A surface that sets charged side chains beside hydrophobic ones and β-strand backbone poses a mixed chemical problem: a binder has to cover the greasy parts while replacing the water it strips from the polar ones. Such a site, on a DUF2007 domain-containing protein from the FCB group, was the target for a nanobody (VHH). All structures and binding changes were computed by a model, not measured.

Target sequence: MSYREPLVTVITATNPGLLAVIKSVLDDAEIPCITRGEGFQTLYAAGHVDVLVFESDAEQARALLKDL

Starting nanobody, the initial incumbent: QVQLVESGGGSVQAGGSLRLSCAASGTTSSIKSYGWFRQAPGKEREGVAALSIKYGFIYYADSVKGRFTVSLDNAKNTVYLQMNSLKPEDTALYYCAAKENSSISLYDAEEYDYWGQGTQVTVSA

A model of the two together, with the target as the first chain:
Amino acid sequence: MSYREPLVTVITATNPGLLAVIKSVLDDAEIPCITRGEGFQTLYAAGHVDVLVFESDAEQARALLKDL
Amino acid sequence: QVQLVESGGGSVQAGGSLRLSCAASGTTSSIKSYGWFRQAPGKEREGVAALSIKYGFIYYADSVKGRFTVSLDNAKNTVYLQMNSLKPEDTALYYCAAKENSSISLYDAEEYDYWGQGTQVTVSA
């Protein structure tokens, strides 16, 4: 097994449409991502989903996502 | 349309092993990732492990890392969960899930498009 490098948050999605775009942009660039969060349907507050990538991909990921 | 069917659950004593299977059928070429989730009585559902087919990447929850292993037979559209060194805390209803996106998600079950009905795992002290 390879060393696990740290996962870092590169963007936080506040709705499912934005999350879908984020995942598509990263997948097109061949950047694996992990999503983490509460989801979008909570009784009392808008939920959110953090999108994490491996640290070595973070600069590229942030550049691709900067205008979202 | 995709259907998922889990099997392999049962009762074992602590320290034992079980192997779960999740057979996918239907338009299985659309599946890009699988996840295993579990729910114990009185607790929220939690992610156990997830697999991205495109990236060949498996991510495990800390509570099962080193004890559980996911594998995929893509020709049979079947994902497996090998559970070793089982503890009473692993007792739960285990679900297989699948989605059409290659991202890994252990924490947001609503991202998964397809779910099985679950298979019960019971671990006695």

Numbering ran sequentially along each chain and followed no antibody scheme.

The CDR3 mutant S103N/I104A/E111D decreased predicted affinity. In the incumbent, S103 lay against target K23 and E111 formed a salt bridge with it, while I104 covered target I34 and paired its backbone with target C33 and T35. Alanine offers less hydrophobic surface and aspartate has less reach, so either shortening could have hurt. The mutant could not be placed reliably, leaving its contacts unknown.

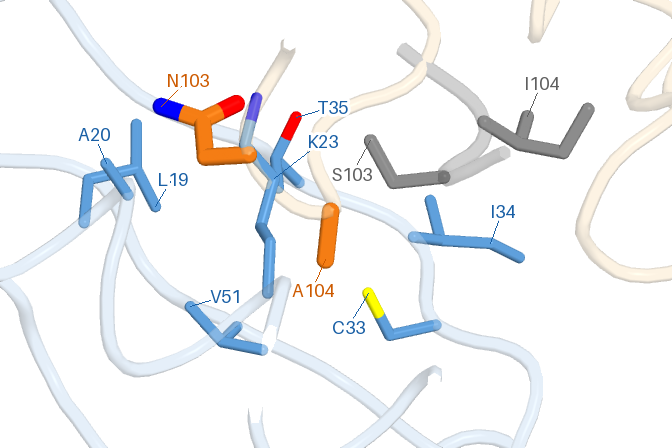
I104A and S103N overlaid on the incumbent's pose near target K23, C33, I34 and T35, with old side chains gray, new ones orange and target residues blue. Here and below, any dashes link polar atoms that lie close in one sampled model; the text counts only contacts that most of the models share.

With F57M/S103I/D108H, predicted affinity fell. The binder's F57, in CDR2, had rested on target I34 and F54; in CDR3, S103 had met target K23 and D108 had grazed target G39 and V49. A flexible methionine may have fitted the hydrophobic patch less well, or a branched isoleucine may have crowded the lysine, but no dependable pose emerged to test either idea.

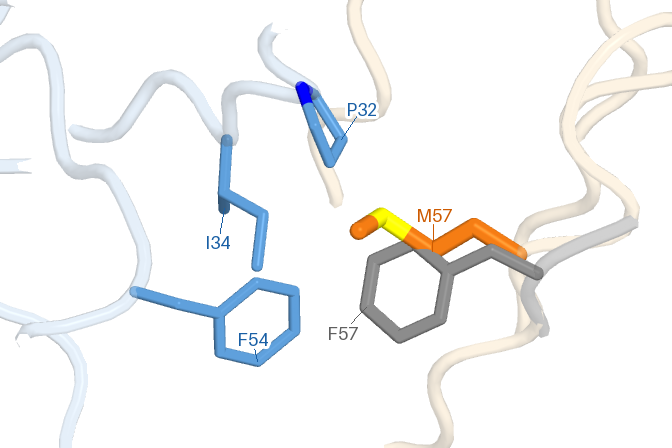
F57M superimposed on the incumbent's pose beside target P32, I34 and F54.

N101F/S103T/Y107F, all in CDR3, lowered predicted affinity. Binder N101 and S103 had both contacted target K23, and binder Y107 had leaned on target R36. The mutations added bulk around the lysine and removed a hydroxyl from the ring beside the arginine. The resulting geometry was uncertain, and no single mutation could be blamed.

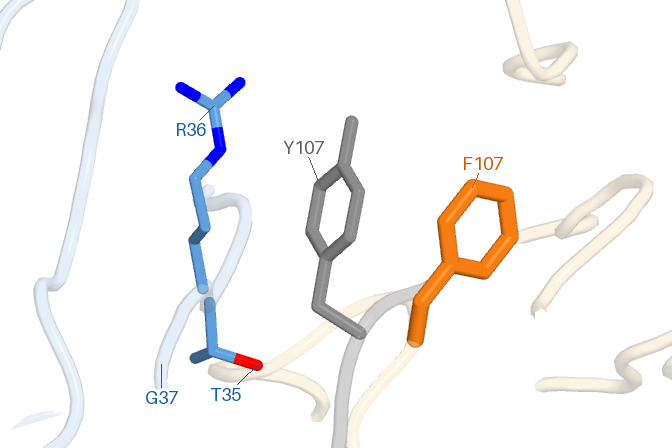
Y107F laid onto the incumbent's pose with target T35, R36 and G37.

Y55R/L106W brought a decrease in predicted affinity. The CDR2 tyrosine had hydrogen-bonded to target D27 while lying across target E30, I31 and P32, whereas L106 in CDR3 had only brushed target T35. Arginine might seem suited to those acidic neighbours, but it lacks the tyrosine's ring. That loss or the tryptophan's bulk could have been responsible; the model gave no trustworthy placement.

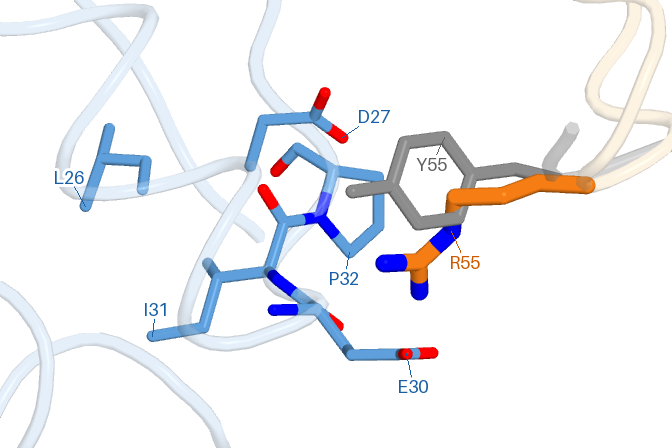
Y55R overlaid on the incumbent's pose among target D27, E30, I31 and P32.

Y59L/I104L left predicted affinity about the same. In CDR2, L59 kept the tyrosine's contact with target I34 but lost that with target L7. In CDR3, L104 preserved both the packing on target I34 and the backbone hydrogen bonds to target C33 and T35. Leucine apparently served as an adequate hydrophobic substitute at both positions, but the mutations were not kept.

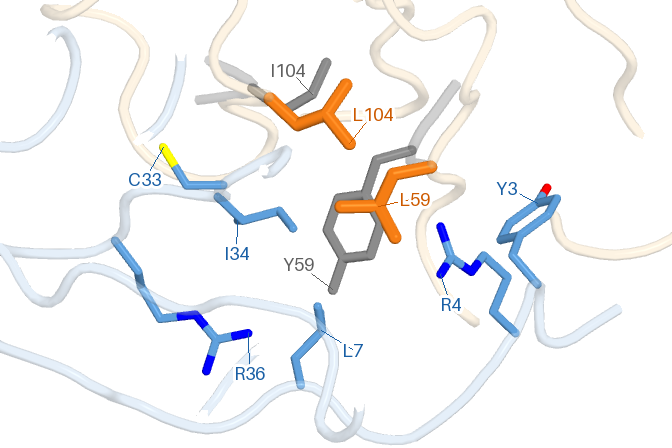
I104L and Y59L with target L7, C33 and I34.

For the CDR3 mutant Y107F/E110S, predicted affinity went down. Binder Y107 had sat against target R36, and binder E110 had made only glancing contact with target G39 and F40. A hydroxyl and a negative charge were removed, yet neither had a clear bonding partner on the target. The old contacts did not explain the decrease, and the new ones were unresolved.

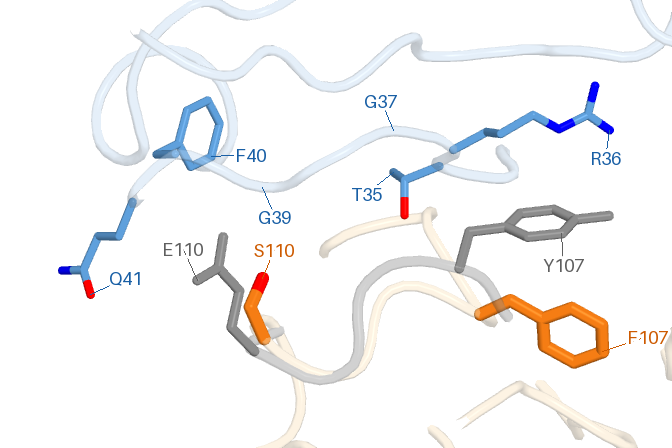
Y107F and E110S placed on the incumbent's pose near target R36, G39 and F40.

K99D/N101F increased predicted affinity, and this CDR3 mutant became the incumbent. Binder K99 had made no lasting target contact, whereas D99 just reached target K23, putting a negative charge near it in place of a positive one. Binder F101 kept the asparagine's contact with that lysine and extended along the helix to target A20. Elsewhere, binder S105 gained packing on target T35 and a hydrogen bond to its backbone, while binder Y55 lost target I31. Since N101F had also appeared in a losing mutant, its value may have depended on the accompanying mutations.

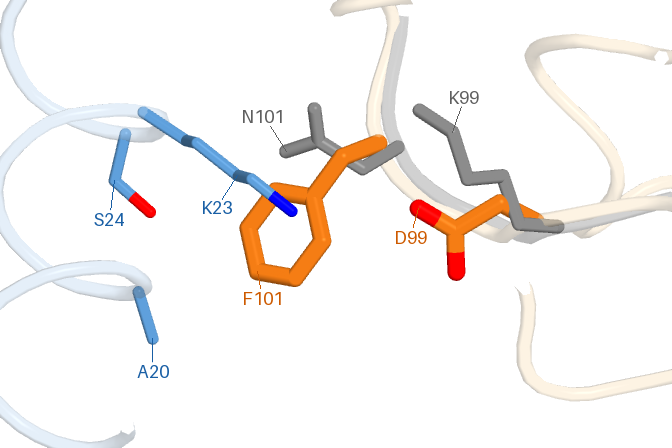
N101F and K99D beside target A20, K23 and S24.

F101Y/S105Q/D108N decreased predicted affinity sharply. In the incumbent's CDR3, F101 covered target A20 and K23, S105 hydrogen-bonded to target T35, and D108 skimmed target T35, G37 and V49. Glutamine may have been too long to reproduce the serine's close bonds, and the added hydroxyl at binder position 101 may have lacked a partner. The mutant's pose was too doubtful to say.

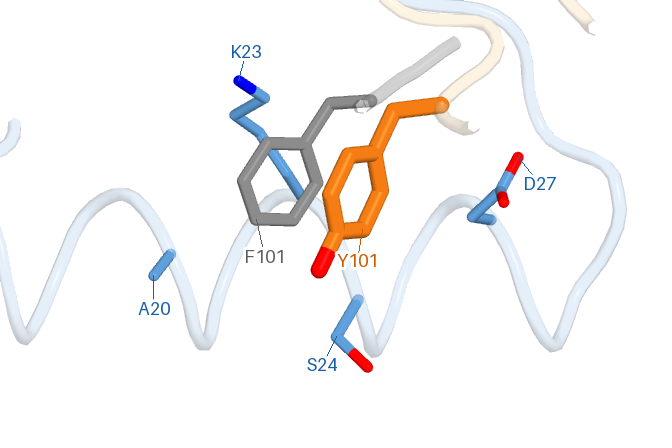
F101Y with target A20, K23, S24 and D27.

Under Y55H/F57W/F101L, predicted affinity dropped steeply. Each mutation replaced an aromatic residue of the binder: Y55 at target D27, E30 and P32, F57 on target I34 and F54, and F101 on target A20 and K23. Reshaping CDR2 and CDR3 together plausibly disturbed several patches at once, although no credible pose was available to show how.

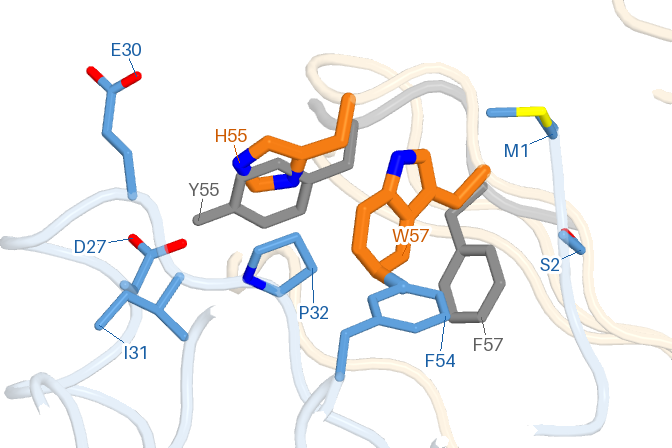
F57W and Y55H near target D27, E30, P32 and F54.

Y59A/S105L/Y107K produced a large decrease in predicted affinity. Alanine removed the binder ring that had touched target L7 and I34, leucine removed the hydroxyl at target T35, and lysine put a positive charge where tyrosine had met target R36. Lost packing, lost hydrogen bonding and repulsion were all reasonable suspects, but the model did not settle on a binding geometry.

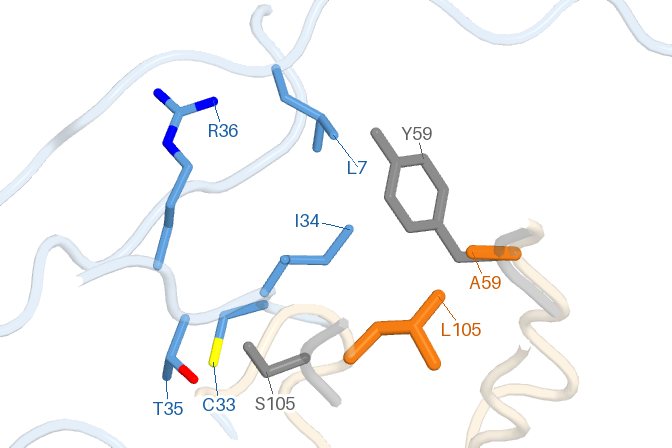
S105L and Y59A superimposed on the incumbent's pose with target L7, I34 and T35.

With F101D/S103P/S105V, predicted affinity was far lower. Binder F101 had covered target A20 and K23, S103 had contacted target K23 and C33, and S105 had bonded to target T35. Aspartate offered the lysine a countercharge at the cost of hydrophobic surface, proline restricted the CDR3 backbone, and valine had no hydroxyl. Any of these could have mattered, and the new contacts remained undetermined.

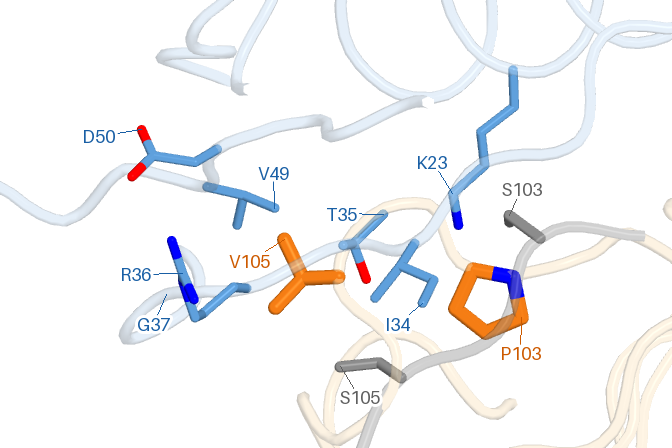
S105V and S103P laid onto the incumbent's pose near target K23, I34 and T35.

K54R/D99F/S105F cut predicted affinity heavily. K54 in CDR2 had formed salt bridges with target D27 and E30, and arginine kept its charge in a different shape. In CDR3, phenylalanines displaced the acid near target K23 and the serine bonded to target T35. The mutant had no reliable pose. Every mutant replacing binder S105 had fared far worse, suggesting a preference for a small polar residue, though it was never changed alone.

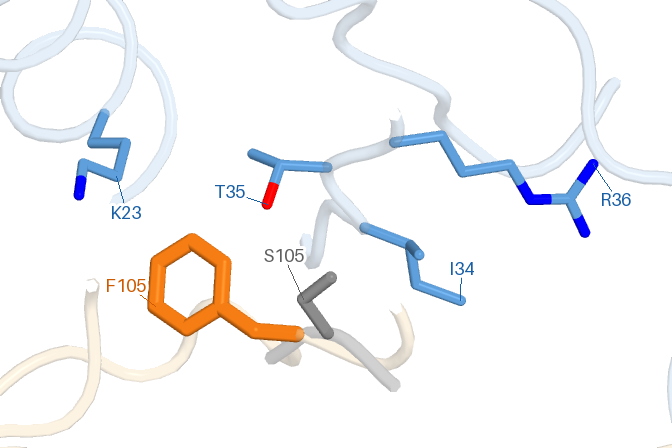
S105F with target K23, I34, T35 and R36.

F57L/L106E/Y107G raised predicted affinity and was carried forward. Binder L106 had lacked a steady partner, but E106 formed a salt bridge with target R36, hydrogen-bonded to target Y3, lay against target I34 and paired its backbone with target T35. Binder G107 gave up the tyrosine's contact with the arginine, perhaps leaving room or flexibility for the glutamate, while L57 in CDR2 still covered target I34 and F54.

The wider interface shifted too. Binder D99 gained a salt bridge with target K23, F101 reached target S24, and the S102 backbone bonded to target D27, which lost its bonds to binder K54 and Y55. The glutamate was the likeliest contributor to the increase, although this mutant did not isolate it.

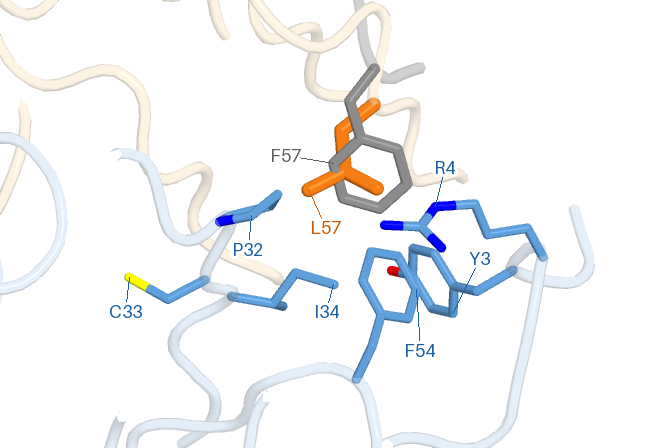
F57L beside target P32, I34 and F54.

S102N/S103N/E110A gave an increase in predicted affinity and took over as incumbent. In CDR3, where S102 had bonded to target D27 through its backbone, N102 both hydrogen-bonded to it and packed against it. Binder N103 stayed on target K23 and C33 and added a hydrogen bond to target T35, while A110 gave up the glutamate's contacts with target G39 and F40. Binder K54 and Y55 re-engaged target D27, and framework K65 met target M1. Against that, binder L57 lost target I34, F101 lost target S24, and D99 lost its salt bridge.

The longer amides may have reached their polar partners better than serine did. S103N had earlier been part of a losing mutant, so any benefit from it was either outweighed there or dependent on context.

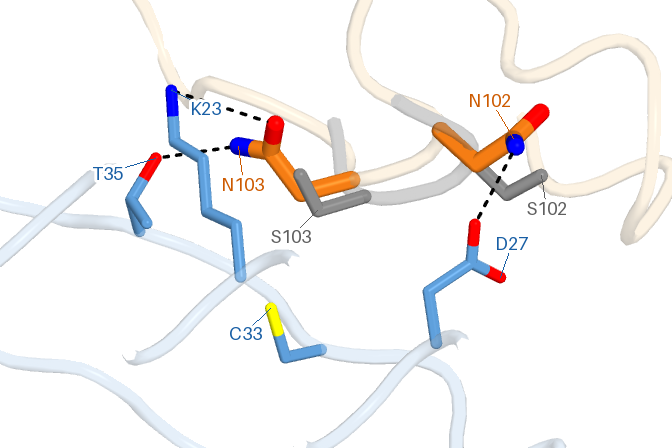
S103N and S102N with target K23, D27, C33 and T35.

After D108S/A109P/D113A, predicted affinity was essentially unchanged, and the incumbent stayed. Binder S108 grazed target G37, E38 and G39 much as the aspartate had, though no longer target V49. CDR3 positions 109 and 113 had no persistent target contact before or after, which probably explained their tolerance. Framework Y60 and K65 parted from target M1 with no evident net cost.

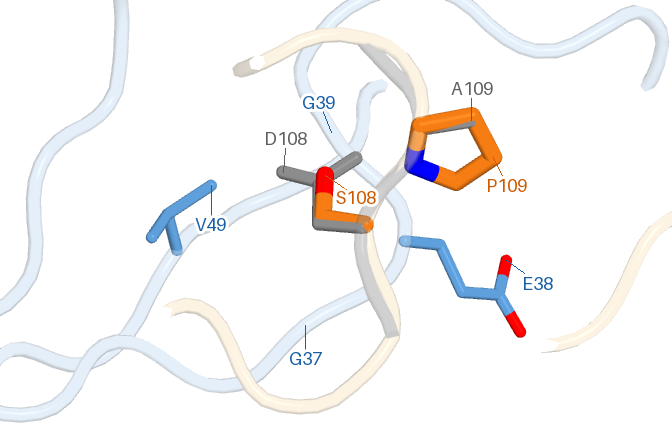
D108S and A109P near target G37, E38, G39 and V49.

N102H/E106W decreased predicted affinity greatly. Binder H102 still touched target D27 but no longer hydrogen-bonded to it. Binder W106 kept the backbone pairing with target T35 and rested on target R36, but lost the salt bridge, the hydrogen bond to target Y3 and the contact with target I34. Binder N103 also lost its bond to target T35, and the framework left target M1. New contacts from binder Y59 to target I34 and R36, and from binder A110 to target Q41, did not compensate. This suggested that packing was a poor substitute for matched polar groups in this part of CDR3.

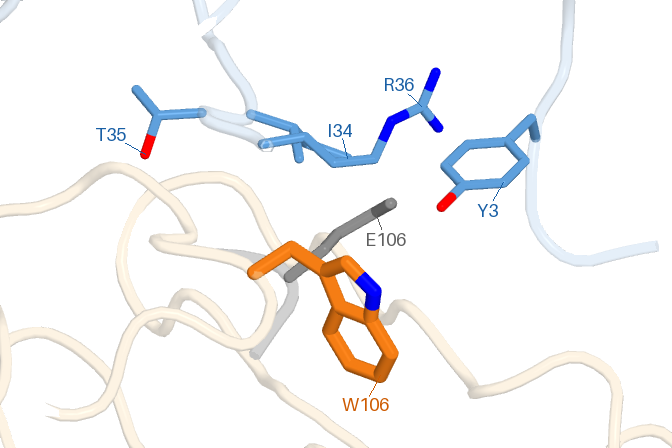
E106W with target Y3, I34, T35 and R36.

The best design overall carried F57L/K99D/N101F/S102N/S103N/L106E/Y107G/E110A. Its predicted affinity was far higher than that of the start, and its interface was modelled with moderate confidence.

Final sequence: QVQLVESGGGSVQAGGSLRLSCAASGTTSSIKSYGWFRQAPGKEREGVAALSIKYGLIYYADSVKGRFTVSLDNAKNTVYLQMNSLKPEDTALYYCAADEFNNISEGDAAEYDYWGQGTQVTVSA

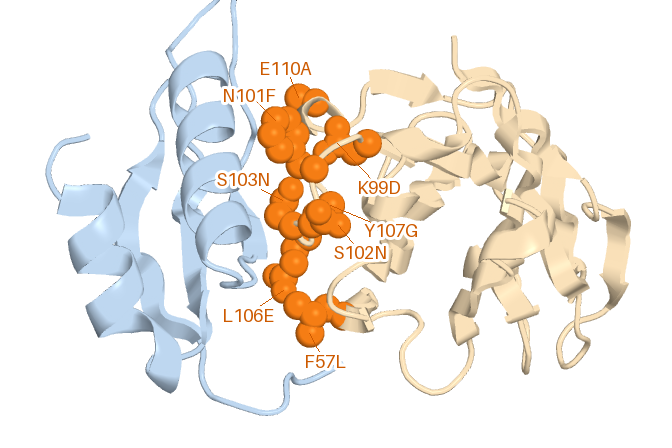
The whole final complex, with the target pale blue, the binder pale orange and side chains that differ from the start as orange spheres.

The predictions favored a CDR3 that paired its backbone with the target strand at C33 and T35, with isoleucine or leucine at binder position 104 covering target I34. Around that pairing they favored acids facing the target's bases: binder E106 for target R36, with glycine beside it at 107, and binder E111 for target K23, with D99 nearby. Binder F101 covered the target helix at A20 and K23, while asparagines at 102 and 103 supplied hydrogen bonds to target D27 and T35. In CDR2, the favored design met target D27 and E30 with K54 and Y55, and target F54 with a hydrophobic residue at 57.

Because mutations always came in groups, the warnings were tentative. The predictions disfavored mutants that enlarged binder S105, replaced Y55, shortened I104 and E111 together, or traded the polar groups at 102 and 106 for aromatic rings. Binder positions 109 and 113 appeared to matter little. Overall, they favored backbone pairing along the target strand, supported by compact hydrophobic packing and a polar partner for each of target K23, D27, T35 and R36.